# A Nanobody Against a Ubiquitin-Conjugating Enzyme of *Trichomonas vaginalis*

## The starting design and how it sat

The target was a ubiquitin-conjugating enzyme family protein from *Trichomonas vaginalis*; the sequence used may be one domain of it. Enzymes of this family carry activated ubiquitin on a cysteine and help pass it to other proteins.

Target sequence: MNAKRIQMEFKSLNEKSPGRATAEFVEDNINNWNISFPGPAGTPYEGFRIKLHLTLPAKYPHQAPDVRFSPPIFHPNVDENGDICWGEDHYKASMHILDIVQIIIDMLKNPNIEKVRDMEAGKLYAENRPQFDKIVKQKLASTHSKL

The binder was a nanobody, a single antibody domain that reaches its target mainly through three loops, CDR1, CDR2 and CDR3.

Starting binder sequence: EVQLLESGGGLVQAGDSLRLSCAASGRTRSLLLVGWFRQAPGKEREFVAAILWSKPTTYYADSVKGRFTISRDNAKNTVYLQMNSLKPEDTAIYYCAASRYVNLKKLGASEEFEYWGQGTQVTVSS

A model of the two together, with the target as the first chain:
């Protein structure tokens, strides 16, 4: 565990603020982060504050962080528990948490229908965007803060 | 890390029924799709049937529709393939396969499945 790297990445994320994302440690634990950002413009997430929970494994950075939406969102690449298919199989130790956050923000803008975690969300996104957007907003209204 | 273990293969006569089982172990809560492929001698592996891990939605190859039924027992982390009205052309090694995600453009493609069992032989004599 490299606490200096973790503190540097925490500072860097908050300074560079990809997608206006900010992070806080959970209960002063440098291995548990709460990350929030406004839903990207031009998506049905717009107007809500989206939240991620990130946990660093003992082998970080040689093992990828565990990242999930908490609360969960309705999205093709996100399951009912908030677990994300964001491309972990391409993770490298040289990647920083801010890079992963940027990938997740980009995923909200451009879902990957080749790696669907939620079949209903994936099919609606591919076949009926108005209904997809409606369900996204309905679920966010019940679980997330408006901006 | 999911492990899949098939059972239930054997030698039967045309017209008989046979039930295959696939027991999943490990991190099974992350699974989205579980299914069956088969490979006959000298042929490529082909899709047979699949079921969503947590929903009753099923998919079948045209060659088995109406004869085969896929089902699931979540308490046992087990997926079943009931094969009725078996034909000699159903003779194959049957493989259980599973994945945490689905490619909507390639549903049923073998390269889209992450975990594989060792296979169980089904032989249908005429």
């Amino acid at each position: 565990m490299n606490a200096k790297r973790i503190q540097m990445e925490f500072k860097s994320l908050n300074e560079k603020s990809p997608g206006r994302a900010t992070a806080e440690f959970v209960e002063d634990n440098i291995n548990n982060w709460n990350i929030s950002f406004p839903g990207p413009a031009g998506t049905p997430y717009e107007g809500f504050r989206i939240k991620l929970h990130l946990t660093l494994p003992a082998k970080y950075p040689h093992q990828a962080p565990d990242v999930r939406f908490s609360p969960p969102i309705f999205h093709p690449n996100v399951d009912e528990n908030g677990d994300i298919c964001w491309g972990e199989d391409h993770y490298k130790a040289s990647m920083h948490i801010l890079d992963i956050v940027q990938i997740i923000i980009d995923m909200l803008k451009n879902p990957n229908i080749e790696k669907v975690r939620d079949m209903e969300a994936g099919k609606l996104y591919a076949e009926n965007r108005p209904q997809f957007d409606k369900i996204v907003k309905q679920k966010l209204a019940s679980t997330h803060s408006k901006l | 890390e999911v492990q899949l273990l098939e059972s239930g293969g054997g030698l039967v006569q045309a017209g008989d029924s046979l039930r295959l089982s696939c027991a999943a172990s490990g991190r099974t809560r992350s699974l989205l799709l579980v299914g069956w492929f088969r490979q006959a001698p000298g042929k490529e592996r082909e899709f047979v049937a699949a079921i969503l891990w947590s929903k009753p939605t099923t998919y079948y190859a045209d060659s088995v529709k109406g004869r085969f039924t896929i089902s699931r027992d979540n308490a046992k982390n087990t997926v079943y393939l009931q094969m009725n009205s078996l034909k000699p052309e159903d003779t194959a090694i049957y493989y259980c396969a599973a994945s945490r995600y689905v490619n909507l453009k390639k549903l049923g493609a073998s390269e889209e499945f992450e975990y594989w069992g060792q296979g169980t032989q089904v032989t249908v004599s005429s």

Residues are numbered sequentially along each chain, not by an antibody scheme. Every structure here, and every gain, loss or tie, is a computational estimate rather than a measurement.

In the starting model, CDR3 lay along the target segment from Ile113 to Val116 and reached the neighboring helix at Met119 and Gly122. Binder Leu104 was the central nonpolar contact, touching target Val116, Met119 and Gly122, while its backbone hydrogen-bonded with that of Ile113. Binder Val102 made a similar backbone pairing with target Val116 and also touched Met119. Around them, binder Tyr101 lay against target Lys115, Asn103 against Glu114, and Lys105 against Ile113. The backbones of binder Ser30 and Arg100 each hydrogen-bonded to target Arg117. Leu32 in CDR1 contacted target Arg117 and Met119, and Leu52 in CDR2 also met Met119.

## Tyr101 to His

The first candidate carried one CDR3 mutation, Tyr101 to His. It ranked about level with the starting design, which remained the best design so far. Tyr101 had rested against the target's Lys115; His101 kept that contact and added one with target Cys85. Both side chains are aromatic, which may be why the exchange was nearly neutral.

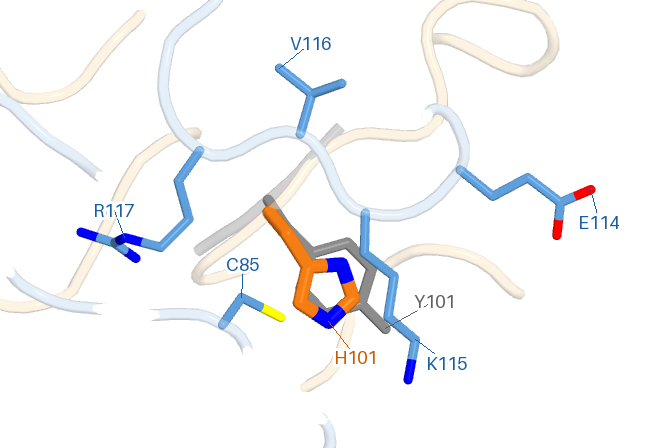
Tyr101 to His, with the old side chain in gray, the new one in orange and target residues including Cys85 and Lys115 in blue. In every panel, a dashed line is a polar contact in that particular model; the discussion ignores those that don't recur across predictions.

## Leu104 to Tyr

Next, Leu104 in CDR3 was changed to Tyr. The candidate ranked far worse, and Leu104 was kept. Leu104 had touched target Val116, Met119 and Gly122; Tyr104 kept only Met119 among these, adding Lys123 and a hydrogen bond to Glu127. The backbone pairing with target Ile113 also disappeared, as did the contact of binder Leu52 with Met119. The larger, partly polar side chain probably could not settle where leucine had been, and one new hydrogen bond did not make up for it.

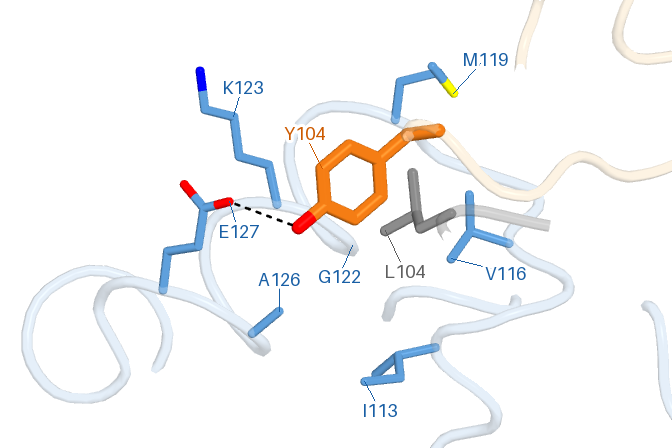
Leu104 to Tyr, drawn with target residues Val116, Met119, Gly122, Lys123 and Glu127.

## Ser30 to Gly, Leu32 to Val, Val102 to Ile and Asn103 to Ser

This candidate combined two CDR1 mutations, Ser30 to Gly and Leu32 to Val, with two in CDR3, Val102 to Ile and Asn103 to Ser. The predicted effect was negative, and none was carried forward. Most contacts survived: Gly30 still made its backbone hydrogen bond to target Arg117, Ile102 still paired with Val116 and touched Met119, and Ser103 still met Glu114. Val32 kept Arg117 but lost Met119, and unchanged Lys105 lost Ile113. These small losses may have contributed, but the set cannot show which mutation was responsible.

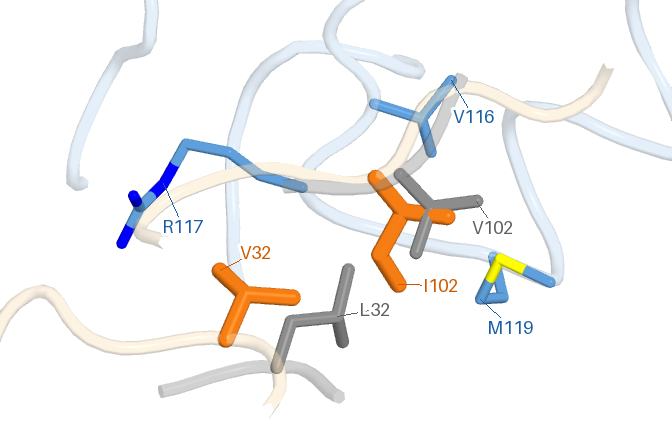
Val102 to Ile and Leu32 to Val, beside target residues Val116, Arg117 and Met119.

## Asn103 to Tyr

Here the single mutation was Asn103 to Tyr, in CDR3. The candidate ranked worse, so Asn103 stayed. Asn103 had contacted target Glu114, whereas Tyr103 turned to Lys115, with both a hydrogen bond and side-chain contact. The whole binder shifted as well. Binder Arg100 gained a salt bridge with target Asp89, but Leu104 lost its contact with Val116 and Leu52 lost Met119. The bulkier side chain may have won its own contacts at the expense of the nonpolar ones nearby.

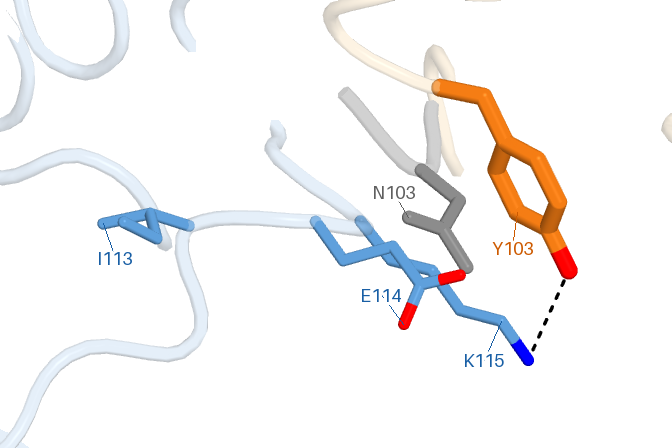
Asn103 to Tyr, with target residues Ile113, Glu114 and Lys115.

## Ser30 to Thr, Leu32 to Asp, Arg100 to Leu and Tyr101 to Phe

Four mutations came together: Ser30 to Thr and Leu32 to Asp in CDR1, and Arg100 to Leu and Tyr101 to Phe in CDR3. The candidate ranked far worse, and the best design so far was unchanged. No reliable placement emerged from the modelling, so the new contacts cannot be described. One plausible contributor was Asp32, which put a charge where nonpolar Leu32 had touched the target's Arg117 and Met119. The other three mutations remain untested on their own.

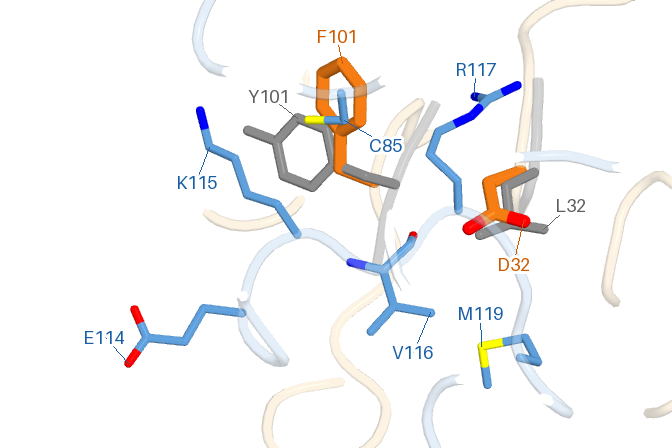
Tyr101 to Phe and Leu32 to Asp, laid onto the earlier design's pose near target residues Lys115, Arg117 and Met119.

## Arg100 to Glu, Val102 to Phe, Asn103 to Asp and Lys105 to Phe

This candidate altered four CDR3 positions: Arg100 to Glu, Val102 to Phe, Asn103 to Asp and Lys105 to Phe. It was expected to reduce affinity greatly, and the earlier residues were retained. Again the model gave no dependable pose. In the best design so far, Asn103 lay against target Glu114, so Asp103 would probably have set like charges near each other. With so many neighboring changes, the share of each is unknown.

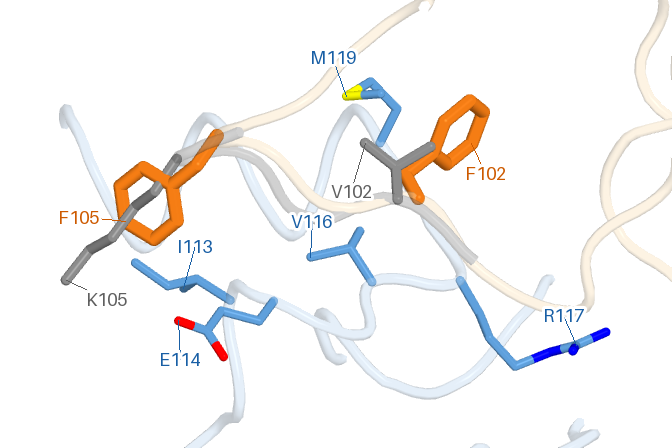
Val102 to Phe and Lys105 to Phe, with target residues Ile113, Val116 and Met119.

## Val102 to Ile

Val102 to Ile, seen earlier within a set, was now tried alone. The candidate ranked worse, and Val102 stayed in place. Ile102 kept both the backbone pairing with target Val116 and the contact with Met119. What vanished was the contact between binder Leu52 and that same Met119. The slightly larger side chain may have crowded this shared spot. The result also suggests that Ile102 could account for some of the earlier set's loss.

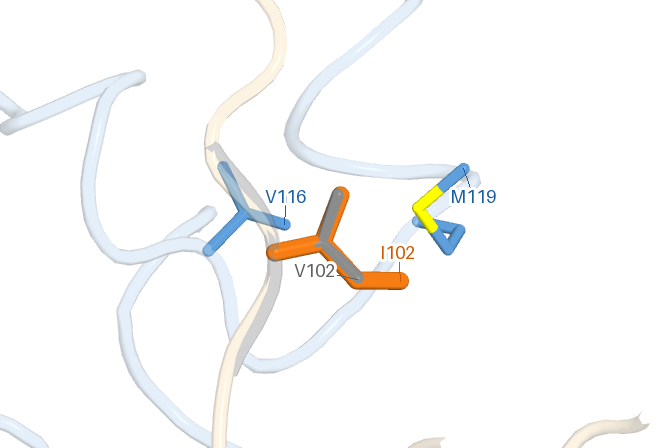
Val102 to Ile, beside target residues Val116 and Met119.

## Ser30 to His, Arg100 to Asn, Tyr101 to Glu and Asn103 to Gly

The mutations were Ser30 to His in CDR1, with Arg100 to Asn, Tyr101 to Glu and Asn103 to Gly in CDR3. Together their predicted effect was negative, and the best design so far stood. His30 gained hydrogen bonds to target Asp83 and Glu88 and touched Cys85, while Asn100 kept the backbone bond to Arg117 and Glu101 still lay against Lys115. Gly103, however, made only slight contact with the target. The binder shifted, Leu104 lost its pairing with Ile113 and its contact with Met119, and Leu52 lost Met119 too. The new polar contacts apparently did not offset a weakened nonpolar center.

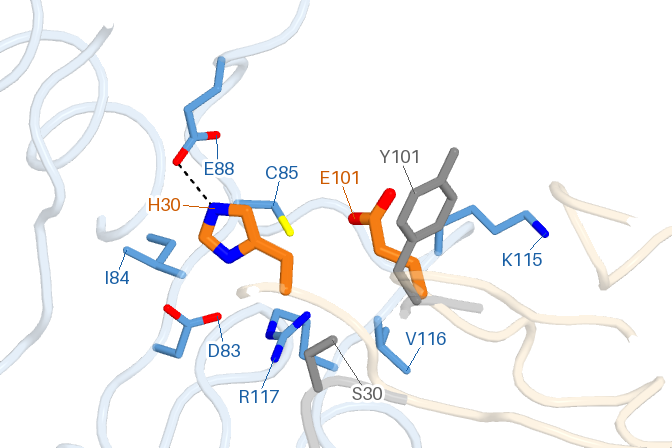
Tyr101 to Glu and Ser30 to His, with target residues Asp83, Cys85, Glu88 and Lys115.

## Tyr101 to Phe, Val102 to Pro and Leu104 to Phe

Three CDR3 mutations followed: Tyr101 to Phe, Val102 to Pro and Leu104 to Phe. The candidate ranked far worse and was set aside. No trustworthy pose was found. Proline lacks the backbone N–H that other residues have, so Pro102 may have disturbed the backbone pairing with target Val116. Phe104 also replaced the central leucine, and the two effects cannot be separated.

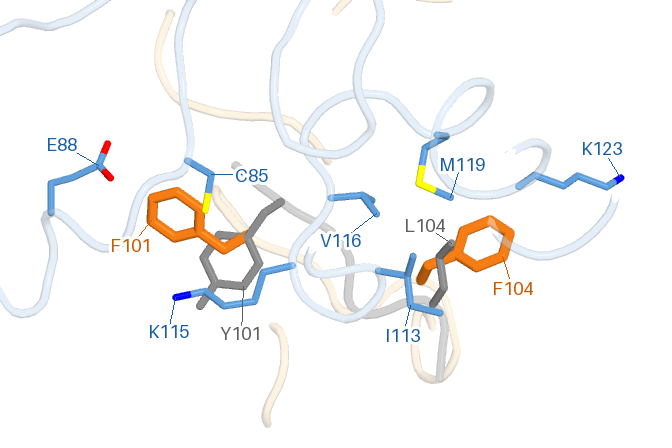
Leu104 to Phe and Tyr101 to Phe, near target residues Ile113, Lys115, Val116 and Met119.

## Lys105 to Met

A lone mutation changed Lys105 in CDR3 to Met. The candidate ranked about the same, and the best design so far kept its lysine. Lys105 had lain against the target's Ile113, and Met105 did likewise. Both have long, flexible side chains, which probably explains the near tie; lysine's charge had no charged partner here to lose.

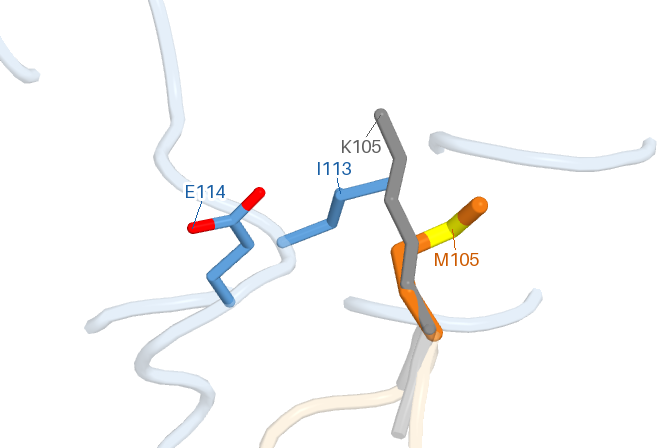
Lys105 to Met, with target residues Ile113 and Glu114.

## Tyr59 to Glu, Val102 to Ile and Asn103 to Tyr

This candidate joined Tyr59 to Glu in CDR2 with Val102 to Ile and Asn103 to Tyr in CDR3. It ranked worse, leaving the best design so far as it was. Tyr59 had only grazed target Met119 and Lys123, and Glu59 held no steady contact. Tyr103 touched Glu114 and Lys115, but the binder shifted, and Leu104 lost Val116 while Leu52 lost Met119. Ile102 and Tyr103 had each ranked worse alone, so the result was in keeping with both; the effect of Glu59 stays unclear.

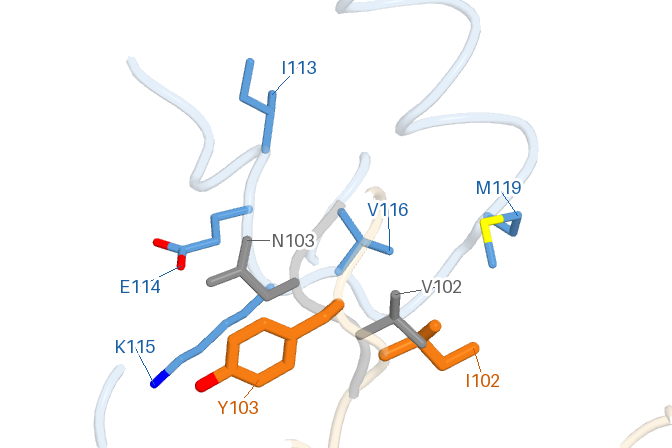
Val102 to Ile and Asn103 to Tyr, with target residues Glu114, Lys115, Val116 and Met119.

## Ser30 to Arg, Leu32 to His and Leu52 to Phe

Two CDR1 mutations, Ser30 to Arg and Leu32 to His, were paired with Leu52 to Phe in CDR2. The candidate ranked worse, and all three original residues remained. Arg30 formed salt bridges with target Asp66 and Glu88, and binder Arg29 also gained one with Asp66. His32 kept contact with Arg117, and Phe52 with Met119. Yet Leu104 lost its backbone pairing with Ile113, and Lys105 lost its contact there. The added charge pairs may have come at the cost of the CDR3 fit.

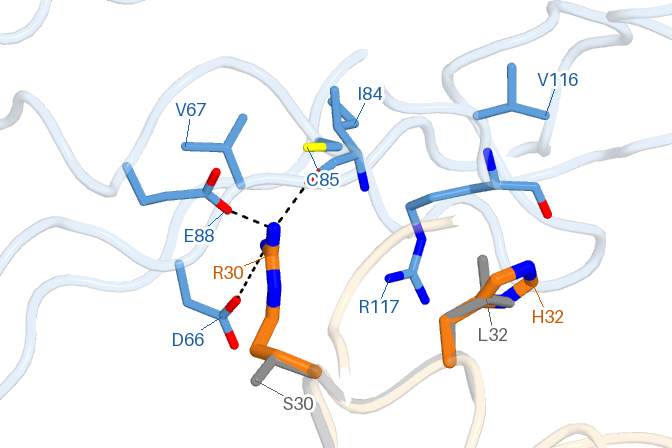
Ser30 to Arg and Leu32 to His, with the old binder laid onto the new pose near target residues Asp66, Ile84, Glu88 and Arg117.

## Leu32 to Val

Leu32 to Val, previously part of a set, was now the only mutation. The candidate ranked better and became the best design so far. Val32 kept contact with the target's Arg117 but lost Met119. The listed contacts therefore do not explain the gain; a smaller nonpolar side chain may simply have fitted better.

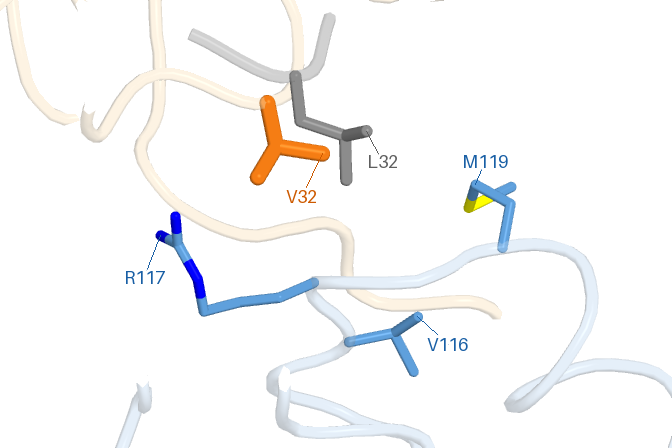
Leu32 to Val, with target residues Val116, Arg117 and Met119.

## Ser30 to Trp, Ser54 to Arg and Lys105 to Arg

Building on Val32, the next candidate carried Ser30 to Trp in CDR1, Ser54 to Arg in CDR2 and Lys105 to Arg in CDR3. It was expected to enhance affinity and replaced the best design so far. Ser30 had offered only its backbone bond to target Arg117; Trp30 kept that and contacted Asp83. Ser54 had just grazed Glu80, while Arg54 formed a salt bridge with it. Arg105 kept Ile113 and added a salt bridge with Glu114, and binder Arg29 gained one with Asp83. Positive side chains facing acidic target residues probably helped, though the three mutations were not separated.

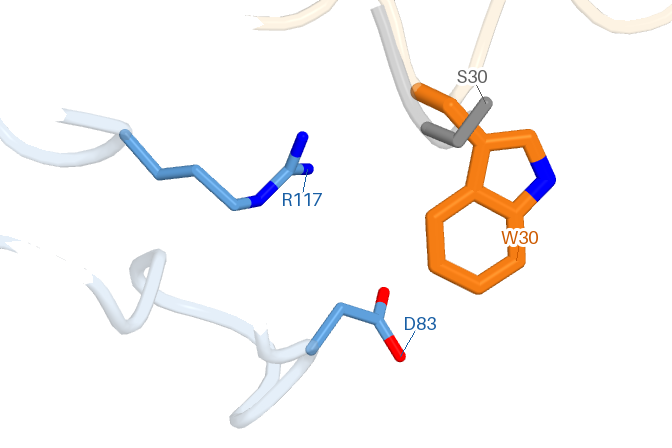
Ser30 to Trp, beside target residues Asp83 and Arg117.

## Arg100 to Gly, Tyr101 to His, Gly108 to Phe and Ser110 to Glu

Four CDR3 mutations came next: Arg100 to Gly, Tyr101 to His, Gly108 to Phe and Ser110 to Glu. The predicted effect was positive, and all four were carried forward. Gly100 gave up Arg100's salt bridge with target Asp89 but kept the backbone bond to Arg117, and His101 still met Lys115. Positions 108 and 110 had no steady target contact before or after. Meanwhile Trp30 moved from Asp83 to Ile84 and Cys85, less polar surroundings that may suit its large aromatic side chain. Which mutation mattered most is unresolved.

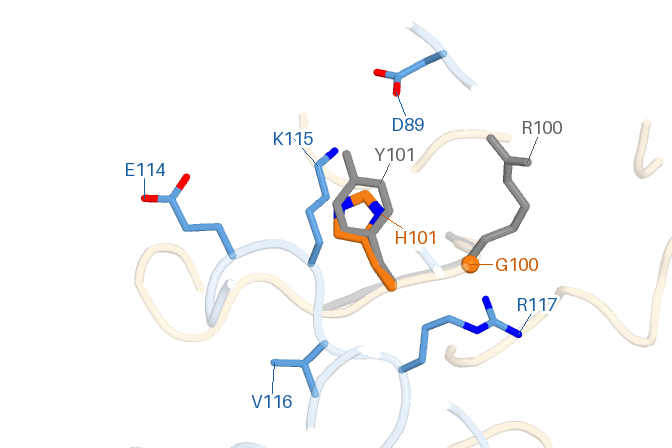
Tyr101 to His and Arg100 to Gly, with target residues Asp89, Lys115 and Arg117.

## Leu52 to Ser, Arg54 to Lys, Gly100 to Asn and Leu104 to Ile

This candidate changed Leu52 to Ser and Arg54 to Lys in CDR2, and Gly100 to Asn and Leu104 to Ile in CDR3. It ranked far worse, and none was kept. Ser52 lost the contact with target Met119, as did Ile104. Lys54 held its salt bridge with Asp79 but not the one with Glu80, and Trp30 left Ile84 and Cys85 for Asp83. The loss of nonpolar contact around Met119 was a likely contributor, with no single mutation isolated.

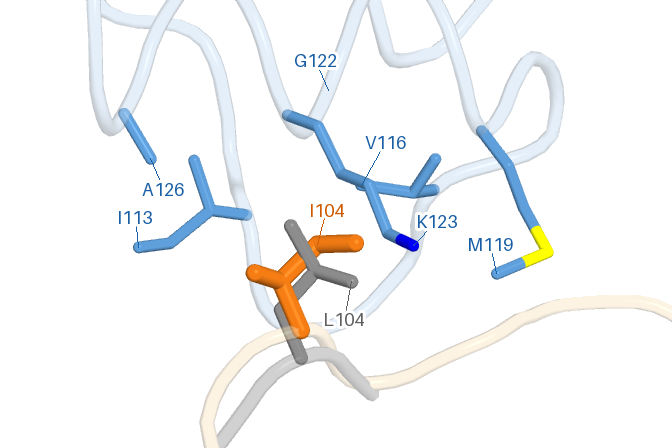
Leu104 to Ile, with target residues Ile113, Val116, Met119 and Gly122.

## Arg29 to Gln, Arg54 to Lys, His101 to Glu and Asn103 to Arg

The mutations here were Arg29 to Gln in CDR1, Arg54 to Lys in CDR2, and His101 to Glu and Asn103 to Arg in CDR3. The candidate ranked far worse, so the best design so far held. The model offered no firm pose. Arg29 had paired with target Asp83, and uncharged glutamine could not replace that salt bridge, a possible part of the loss among four simultaneous changes.

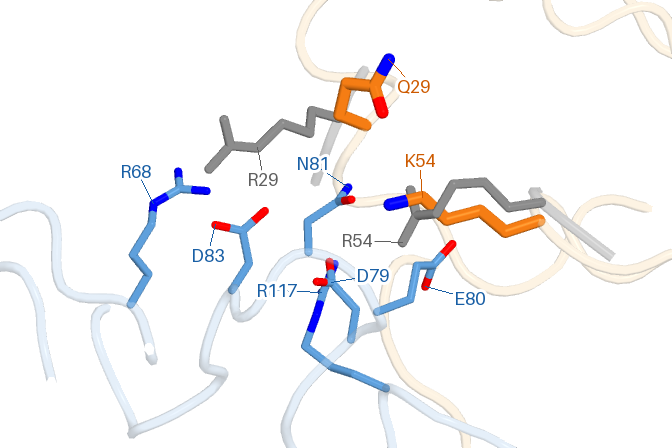
Arg54 to Lys and Arg29 to Gln, near target residues Asp79, Glu80 and Asp83.

## Val32 to Ser, Gly100 to Ser and Leu104 to Ile

The last candidate combined Val32 to Ser in CDR1 with Gly100 to Ser and Leu104 to Ile in CDR3. It too ranked far worse and was not adopted. Ser32 exchanged Val32's contact with target Arg117 for a hydrogen bond, and Ser100 kept its backbone bond there. Ile104 lost Met119, while Trp30 lost Ile84, Cys85 and Arg117 and returned to Asp83. Reduced nonpolar contact may explain the drop, though its source among the three is uncertain.

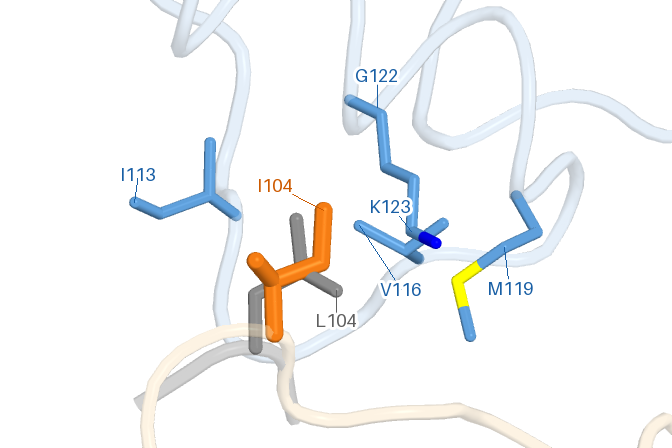
Leu104 to Ile, with target residues Val116, Met119, Gly122 and Lys123.

## The final design

The overall best was the candidate that introduced Gly100, His101, Phe108 and Glu110 on top of Trp30, Val32, Arg54 and Arg105. It ranked far better than the starting design, and its interface was modelled with confidence.

Final binder sequence: EVQLLESGGGLVQAGDSLRLSCAASGRTRWLVLVGWFRQAPGKEREFVAAILWRKPTTYYADSVKGRFTISRDNAKNTVYLQMNSLKPEDTAIYYCAASGHVNLRKLFAEEEFEYWGQGTQVTVSS

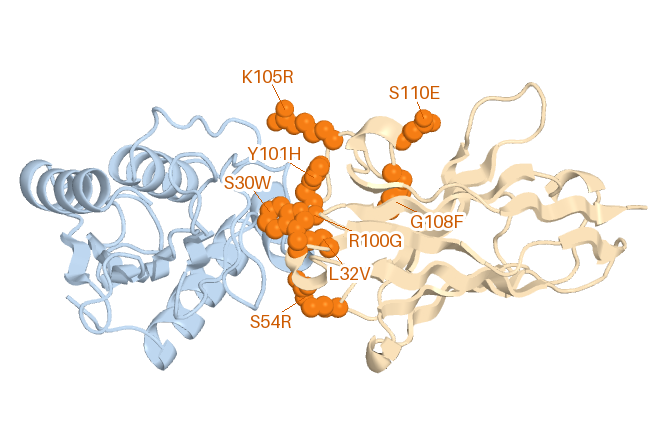
The whole final complex, with the target in pale blue, the binder in pale orange and the side chains that differ from the start as orange spheres.

## What this target wants from a binder

The predictions favored a nonpolar CDR3 center. Leu104 faced target Val116, Met119 and Gly122, and Tyr there was clearly unfavorable on its own; Phe and Ile appeared only in losing sets. Val102 was preferred to the slightly larger Ile. Leu52 supported the same Met119 region, though its replacements were never tested alone. At position 32, Val beside target Arg117 ranked above Leu, while Asp, His and Ser occurred only in losing combinations.

Around this center, the target's acidic residues appeared to favor positive side chains: Arg29 toward Asp83, Arg54 toward Asp79 and Glu80, and Arg105 toward Glu114. That support is shared among mutations made together, and Met105 had matched Lys105. Charge alone was not enough, since the set containing Arg30 gained salt bridges and still ranked worse. Trp30, near Ile84 and Cys85, belonged to the best design, but its own contribution was not isolated.

Position 101 accepted either Tyr or His against Lys115. Position 103 favored compact Asn beside Glu114, with Tyr unfavorable alone. Gly100 worked in the final set through its backbone bond to Arg117, without proof that glycine itself was needed. For a new binder, the predictions favor protecting the nonpolar center and its backbone pairings first, adding positive charge opposite the acidic residues second, and avoiding bulk at positions 102, 103 and 104.